Minibinder variants against a Solanaceae reverse transcriptase zinc-binding domain-containing protein

The binder covers a mostly helical surface where aromatic and methionine side chains lie among lysines and arginines. That surface belongs to the target, a reverse transcriptase zinc-binding domain-containing protein from Solanaceae, and the binder is a helical protein of 76 residues. Every structure, gain, loss and neutral effect here is a computational estimate rather than a measurement.

Target sequence: MIRQIYYLMLGQLPRVEWKLFMFGDEARAKAKFTMWLCFQDRMMTSDRLTRWGMQVDTLCVLCQSYDESRNHMFVECEFAKSIWKRILQWMQRQPYCANSWDQHWKWGVEHAKGKSRSATVFKMVYAETMHMIWNERNLRIFEKRSREVEELARNVACVCNVRASAQTRTLMQQLKL

Starting binder: MSREEIIKIAEELERVVDKKLEKGEIKNMEDVVDTSASFLKGKPDLTLKQIYEVQDSDDLAEIFLKMLKRVDKKLK

In silico complex, binder last:
């Protein structure tokens, strides 16, 4: 009971705020879908699969140091932190390191607010980065391949540059995205 | 199971969600998740790899996002 109440409190975000990322941004549909599953705490991470009775390896394949969960893989994992560090450097933004999913989410919302080109670019990059982390995790599990942080960051930048609208493309060129 | 069969299942789920939405049986996004889970229980099992491949499909993601937009509009 208490654990369920705790998860409901952490997983309940104002509907308006998650809509900032889901409707009207330039990210690919699959990136937005992955991000929506993450916001609802419905990613099929190994902790959830084990809770459903499946026999799966629980170790995070990205860092190989701690068990996989949403909070670990997207917030605490040193590999995921390295990706975010490189992405923020590329965007010419200050480094950020959250200690919880709630802090990470609030940070994301804070920078996604408004109608500016900068906020629009941030929303796209955020969604594509979340998807790239999930995609790399799946690649390691099912294809027995791995990519370096720099390659992943370049892939995110490439997708974002291809998808940028005329309104945002100039900004991305100035930030060297 | 083929990709075309998975797309058909996704479109069928979309129709189920839309029908429940019109009947007022969906009151929040959690109800969409619960409806999806119940619907998929009666379908052939997908492997974990297939489930993750579905999640990485722009075509299927578009179906889902359009459904979410309709639900969001109705719940206003």
């Amino acid at each position: 009971m208490i654990r369920q109440i705790y998860y409901l409190m952490l997983g309940q975000l104002p509907r308006v705020e998650w809509k900032l990322f889901m409707f009207g941004d330039e990210a690919r549909a699959k990136a937005k879908f992955t991000m929506w599953l993450c916001f609802q705490d419905r990613m099929m991470t190994s902790d959830r699969l084990t809770r459903w009775g499946m026999q799966v390896d629980t170790l995070c394949v990205l860092c190989q140091s701690y068990d996989e969960s949403r909070n670990h893989m997207f917030v605490e994992c040193e590999f995921a932190k390295s990706i975010w560090k490189r992405i923020l450097q590329w965007m010419q933004r200050q480094p950020y390191c959250a200690n919880s999913w709630d802090q990470h989410w609030k940070w994301g919302v804070e920078h996604a607010k408004g109608k500016s080109r900068s906020a629009t670019v941030f929303k796209m990059v955020y969604a594509e980065t979340m998807h790239m982390i999930w995609n790399e995790r799946n690649l390691r599990i099912f294809e027995k391949r791995s990519r370096e942080v720099e390659e992943l960051a370049r892939n995110v930048a490439c997708v974002c540059n291809v998808r940028a609208s005329a309104q945002t493309r100039t900004l991305m060129q100035q930030l060297k995205l | 199971m083929s990709r075309e069969e998975i797309i058909k299942i996704a479109e069928e789920l979309e129709r189920v969600v839309d029908k429940k939405l019109e009947k007022g049986e969906i009151k929040n996004m959690e109800d969409v998740v619960d409806t999806s889970a119940s619907f998929l229980k009666g379908k052939p099992d997908l492997t974990l790899k297939q489930i993750y491949e579905v999640q990485d499909s722009d075509d299927l993601a578009e179906i889902f996002l359009k459904m979410l937009k309709r639900v969001d509009k109705k719940l206003k």

Each round mutates the incumbent, the best binder so far. Round 1 makes Ser57Asp+Asp72Glu. Binder Ser57 only grazes target Lys30, while binder Asp72, on helix 4, forms a salt bridge with target Lys19. Predicted binding is essentially unaffected. Asp57 makes no stable contact, and Glu72 keeps the bridge while reaching target Phe23, so either acid seems to serve at position 72.

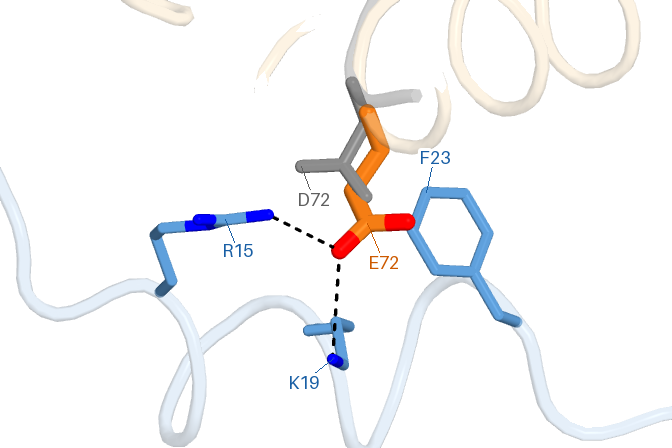
Asp72Glu beside target Arg15, Lys19 and Phe23, with the old side chain gray, the new one orange and target residues blue. In every panel, a dashed line is a polar contact in that particular model; only those that persist from model to model count as bonds in the text.

Round 2 makes Lys27Glu, at a loop position with no lasting target contact. The computed result is parity with the incumbent. Glu27 does not engage the target either, which probably explains why reversing the charge matters so little.

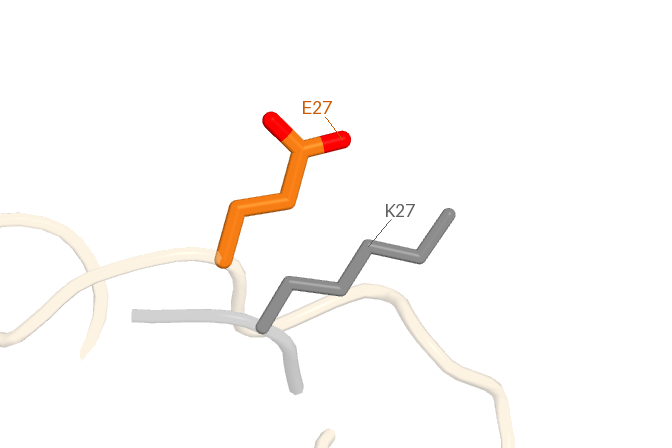
Lys27Glu, with no target residue near enough to draw.

Round 3 makes Met29Tyr+Phe64Tyr. The helix 2 methionine rests on target Trp18, and the helix 4 phenylalanine on target Phe33 and Trp36. Binding is expected to stay level. The tyrosines keep those partners, suggesting that their rings supply comparable packing, although binder Asp56 loses its salt bridge to target Lys30.

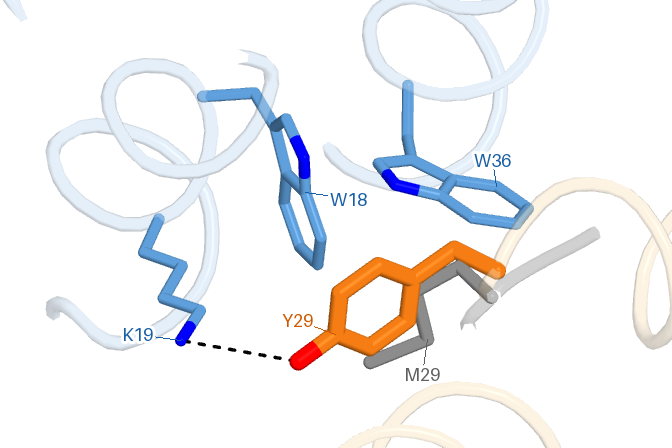
Met29Tyr with target Trp18, Lys19 and Trp36.

Round 4 makes Lys49Met+Asp58Leu. Binder Lys49, on helix 3, lies against target Phe142. Binder Asp58, on helix 4, hydrogen-bonds to the backbone of target Ala29 and Lys30. This is predicted to be a far worse binder. It cannot be placed reliably on the target, so its contacts are unknown. A leucine side chain cannot make aspartate's hydrogen bonds, a plausible cause, but this round does not separate the mutations.

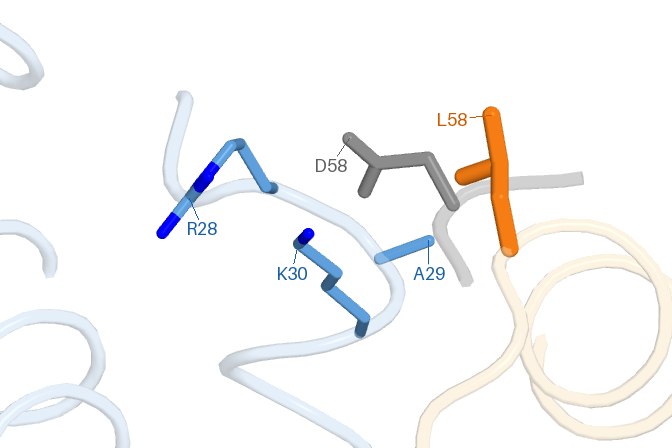
Asp58Leu with target Arg28, Ala29 and Lys30.

Round 5 makes Ala37Asn+Lys41Leu on helix 2, where neither original residue holds a steady target contact. The model expects binding to rise, and the variant becomes the incumbent. Asn37 hydrogen-bonds to the backbone of target Arg42 and touches target Met44, while Leu41 settles against target Met44, Leu49 and Trp52. Binder Asp34 and Leu40 also gain contacts, with target Arg42 and Met44 respectively. The pair probably helps by extending the interface over a hydrophobic patch, though neither mutation can be credited alone.

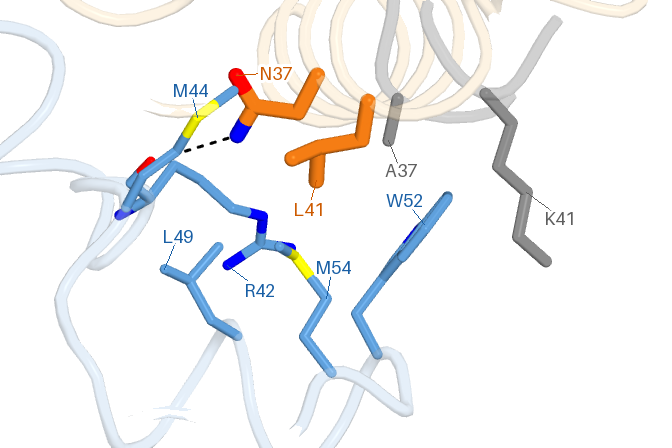
Ala37Asn+Lys41Leu with target Arg42, Met44, Leu49, Trp52 and Met54, the old binder superimposed on the new pose.

Round 6 makes Leu68Phe, replacing a helix 4 leucine that touches target Trp18 and Trp36. Modelled binding is on par with the incumbent, which stays. The ring meets target Lys19, Met22, Phe23 and Trp36 but leaves Trp18, apparently an even exchange.

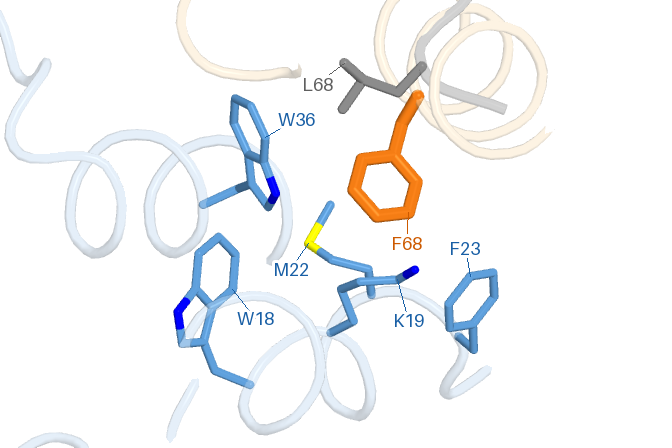
Leu68Phe among target Trp18, Lys19, Met22, Phe23 and Trp36.

Round 7 examines Asn37Leu+Gln55Asn. Both original residues touch target Met44, and the asparagine also bonds to the backbone of target Arg42. Predicted binding is diminished. Both replacements still reach Met44, but the hydrogen bond is gone, as are the contacts gained by binder Asp34 and Leu40. A poorer fit along helix 2 may be responsible, although shortening residue 55 could contribute.

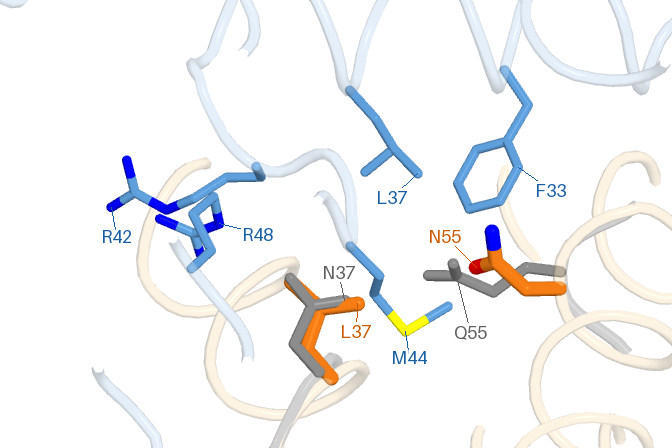
Asn37Leu+Gln55Asn with target Phe33, Leu37, Arg42, Met44 and Arg48.

Round 8 makes Asp58Trp. In the incumbent, this aspartate sits against target Lys30 and hydrogen-bonds to its backbone. The computed result is a large loss. Trp58 touches target Ile2 and Ala29 instead, without that bond. This single mutation suggests that the site needs a small hydrogen-bond acceptor, for which hydrophobic bulk is no substitute.

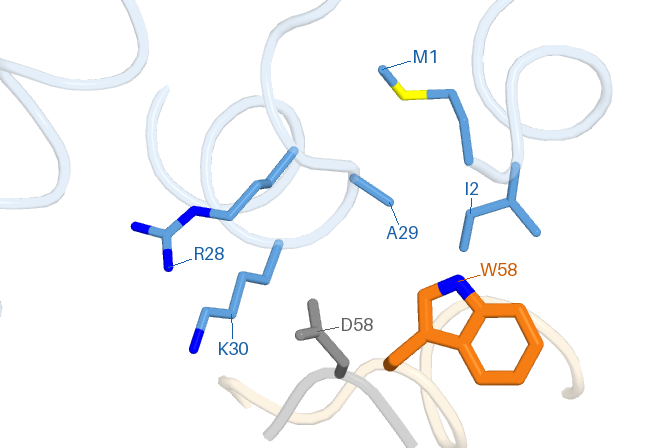
Asp58Trp with target Met1, Ile2, Arg28, Ala29 and Lys30.

Round 9 makes Asn37Tyr, changing the residue that touches target Met44 and bonds to the backbone of target Arg42. Binding is expected to decrease. Tyr37 keeps the bond and reaches target Trp52, but binder Leu40 and Leu41 lose target Met44, and binder Asp34 loses target Arg42. The ring probably crowds its neighbours away, so the hydrogen bond alone appears insufficient.

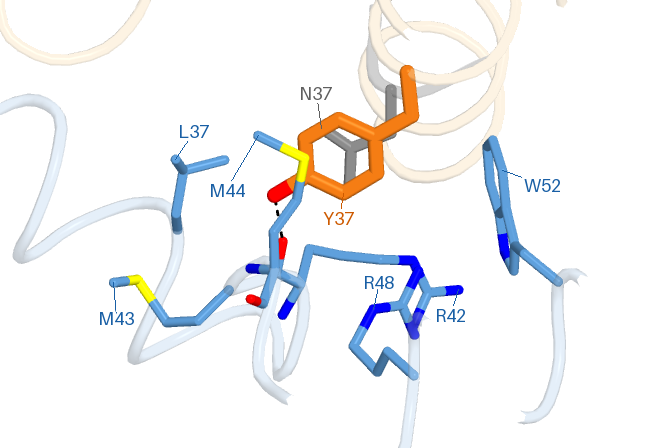
Asn37Tyr with target Arg42, Met43, Met44 and Trp52.

Round 10 makes Gln55Met+Ala61Gln. The helix 3 glutamine touches target Met44, and the helix 4 alanine nestles against target Ala29, Lys30 and Phe33. The prediction is a worse binder. Met55 shifts to target Phe33, Gln61 loses target Ala29, and binder Asn37 loses its hydrogen bond to the target backbone. Extra bulk at position 61 may displace the binder, but either mutation could be responsible.

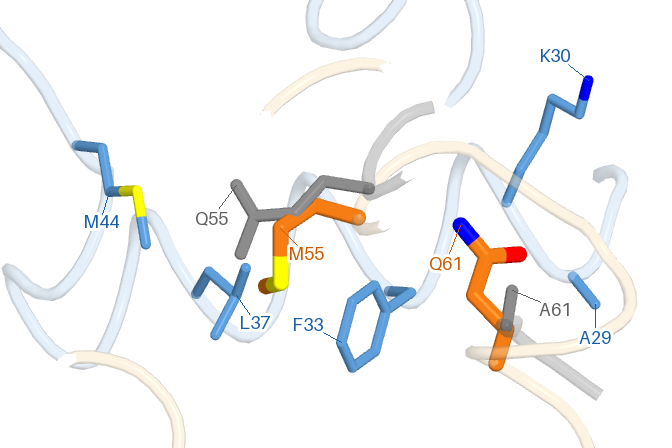
Gln55Met+Ala61Gln with target Ala29, Lys30, Phe33, Leu37 and Met44.

Round 11 makes Leu48Gly+Asp58Tyr. The helix 3 leucine contacts target Leu49, Met54 and Phe142, and the aspartate bonds to the backbone of target Lys30. The model expects binding to fall sharply. Gly48 only brushes target Phe142, and Tyr58 rests on target Ala29 without the hydrogen bond. The result fits the other replacements of Asp58, with the lost leucine packing a possible further cost.

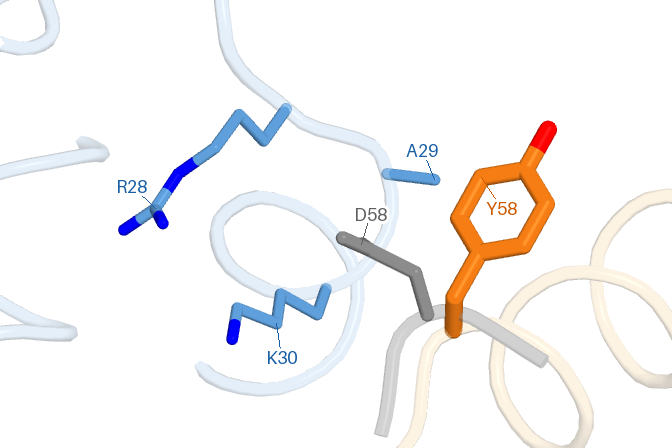
Asp58Tyr with target Arg28, Ala29 and Lys30.

Round 12 makes Leu65Glu+Lys76Gln. The helix 4 leucine touches target Met22 and Ala29, while the binder's terminal lysine sits near the like charge of target Lys19. Predicted binding is on par with the incumbent, which is retained. Glu65 lies against target Phe23, and Gln76 skims target Lys19. Relief of repulsion may offset lost hydrophobic contact, or both changes may matter little.

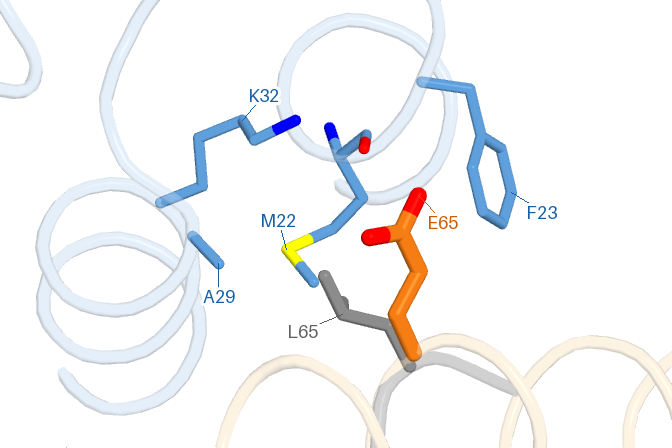
Leu65Glu with target Met22, Phe23, Ala29 and Lys32.

Round 13 examines Glu30Tyr+Leu41Ala on helix 2. The glutamate grazes target Gln40 and Arg42, and the leucine covers target Met44, Leu49 and Trp52. Modelled binding is diminished. Tyr30 leans on target Gln40, while Ala41 retains only target Trp52. Alanine is probably too short to cover the hydrophobic patch, though the tyrosine's share is unknown.

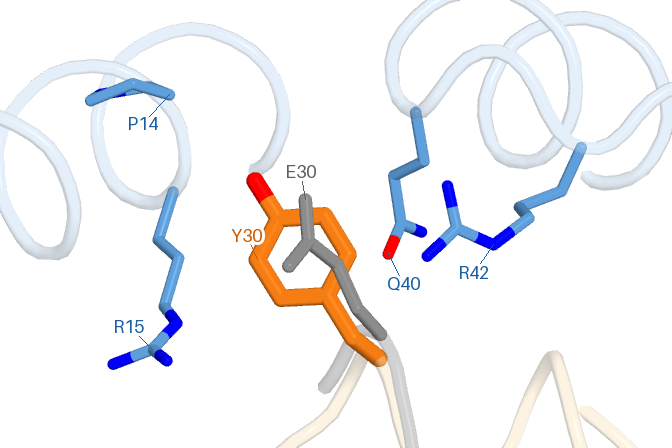
Glu30Tyr with target Pro14, Arg15, Gln40 and Arg42.

Round 14 makes Leu60Phe, at a helix 4 leucine that scarcely reaches target Phe33. The computed result is a gain, and the variant becomes the incumbent. Phe60 packs against target Phe33, and among other shifts binder Asp56 regains its salt bridge to target Lys30. The larger aromatic side chain probably closes a gap that leucine leaves open.

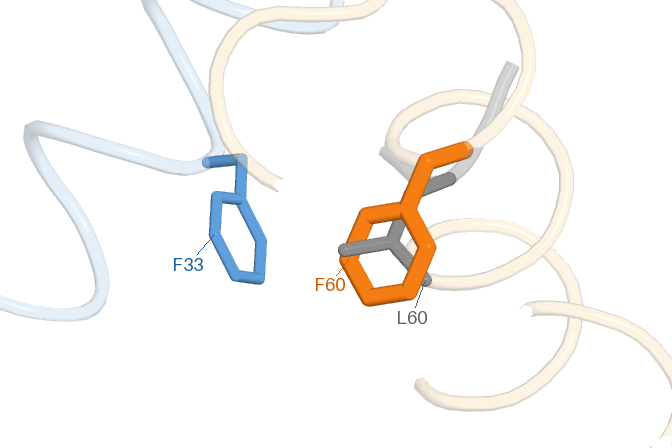
Leu60Phe beside target Phe33.

Round 15 makes Ala61Asn, where the alanine's methyl group fits against target Ala29, Lys30 and Phe33. Binding is expected to decrease. Asn61 keeps these partners, but binder Asp58 loses its bond to the backbone of target Ala29, and binder Met29 and Leu40 lose target Trp36 and Met44 respectively. As with glutamine in round 10, the site seems too tight for a larger, polar side chain.

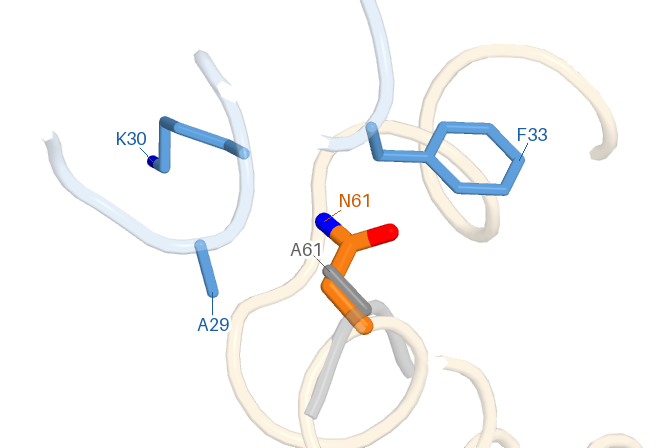
Ala61Asn with target Ala29, Lys30 and Phe33.

The best design overall is the round 14 variant, which carries Ala37Asn+Lys41Leu+Leu60Phe. It is predicted to bind far better than the start, and its interface is modelled with confidence.

Final binder: MSREEIIKIAEELERVVDKKLEKGEIKNMEDVVDTSNSFLLGKPDLTLKQIYEVQDSDDFAEIFLKMLKRVDKKLK

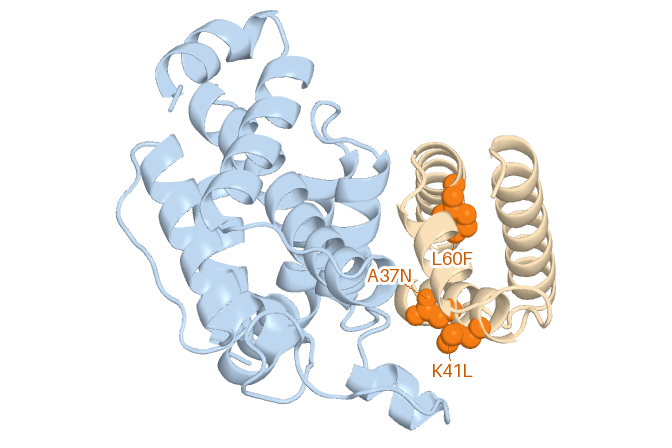
The whole final complex, with the target pale blue, the binder pale orange and the side chains that differ from the start as orange spheres.

The predictions favor a binder that pairs compact polar side chains with the target's backbone and covers the hydrophobic patches beside them. Binder Asp58 bonds to target Ala29 and Lys30, and every variant replacing it fares far worse. Binder Asn37 and Leu41, favored as a pair, supply a bond to target Arg42 and cover for target Met44 and Trp52. Around target Phe33, the preference is for phenylalanine at binder position 60 and a small alanine at 61.

The modelled interface also rests on binder Leu48 against target Leu49, Met54 and Phe142, and on binder Tyr52, never varied, which hydrogen-bonds to target Arg137 and the Met44 backbone. Large hydrophobic or aromatic residues at binder positions 29, 64 and 68 cover target Trp18, Phe33 and Trp36, while acids at 34, 56 and 72 pair with target Arg42, Lys30 and Lys19. The predictions argue against hydrophobic or aromatic replacements at binder positions 37 and 58, larger side chains at 61 and, less certainly, trimming the leucines at 41 and 48.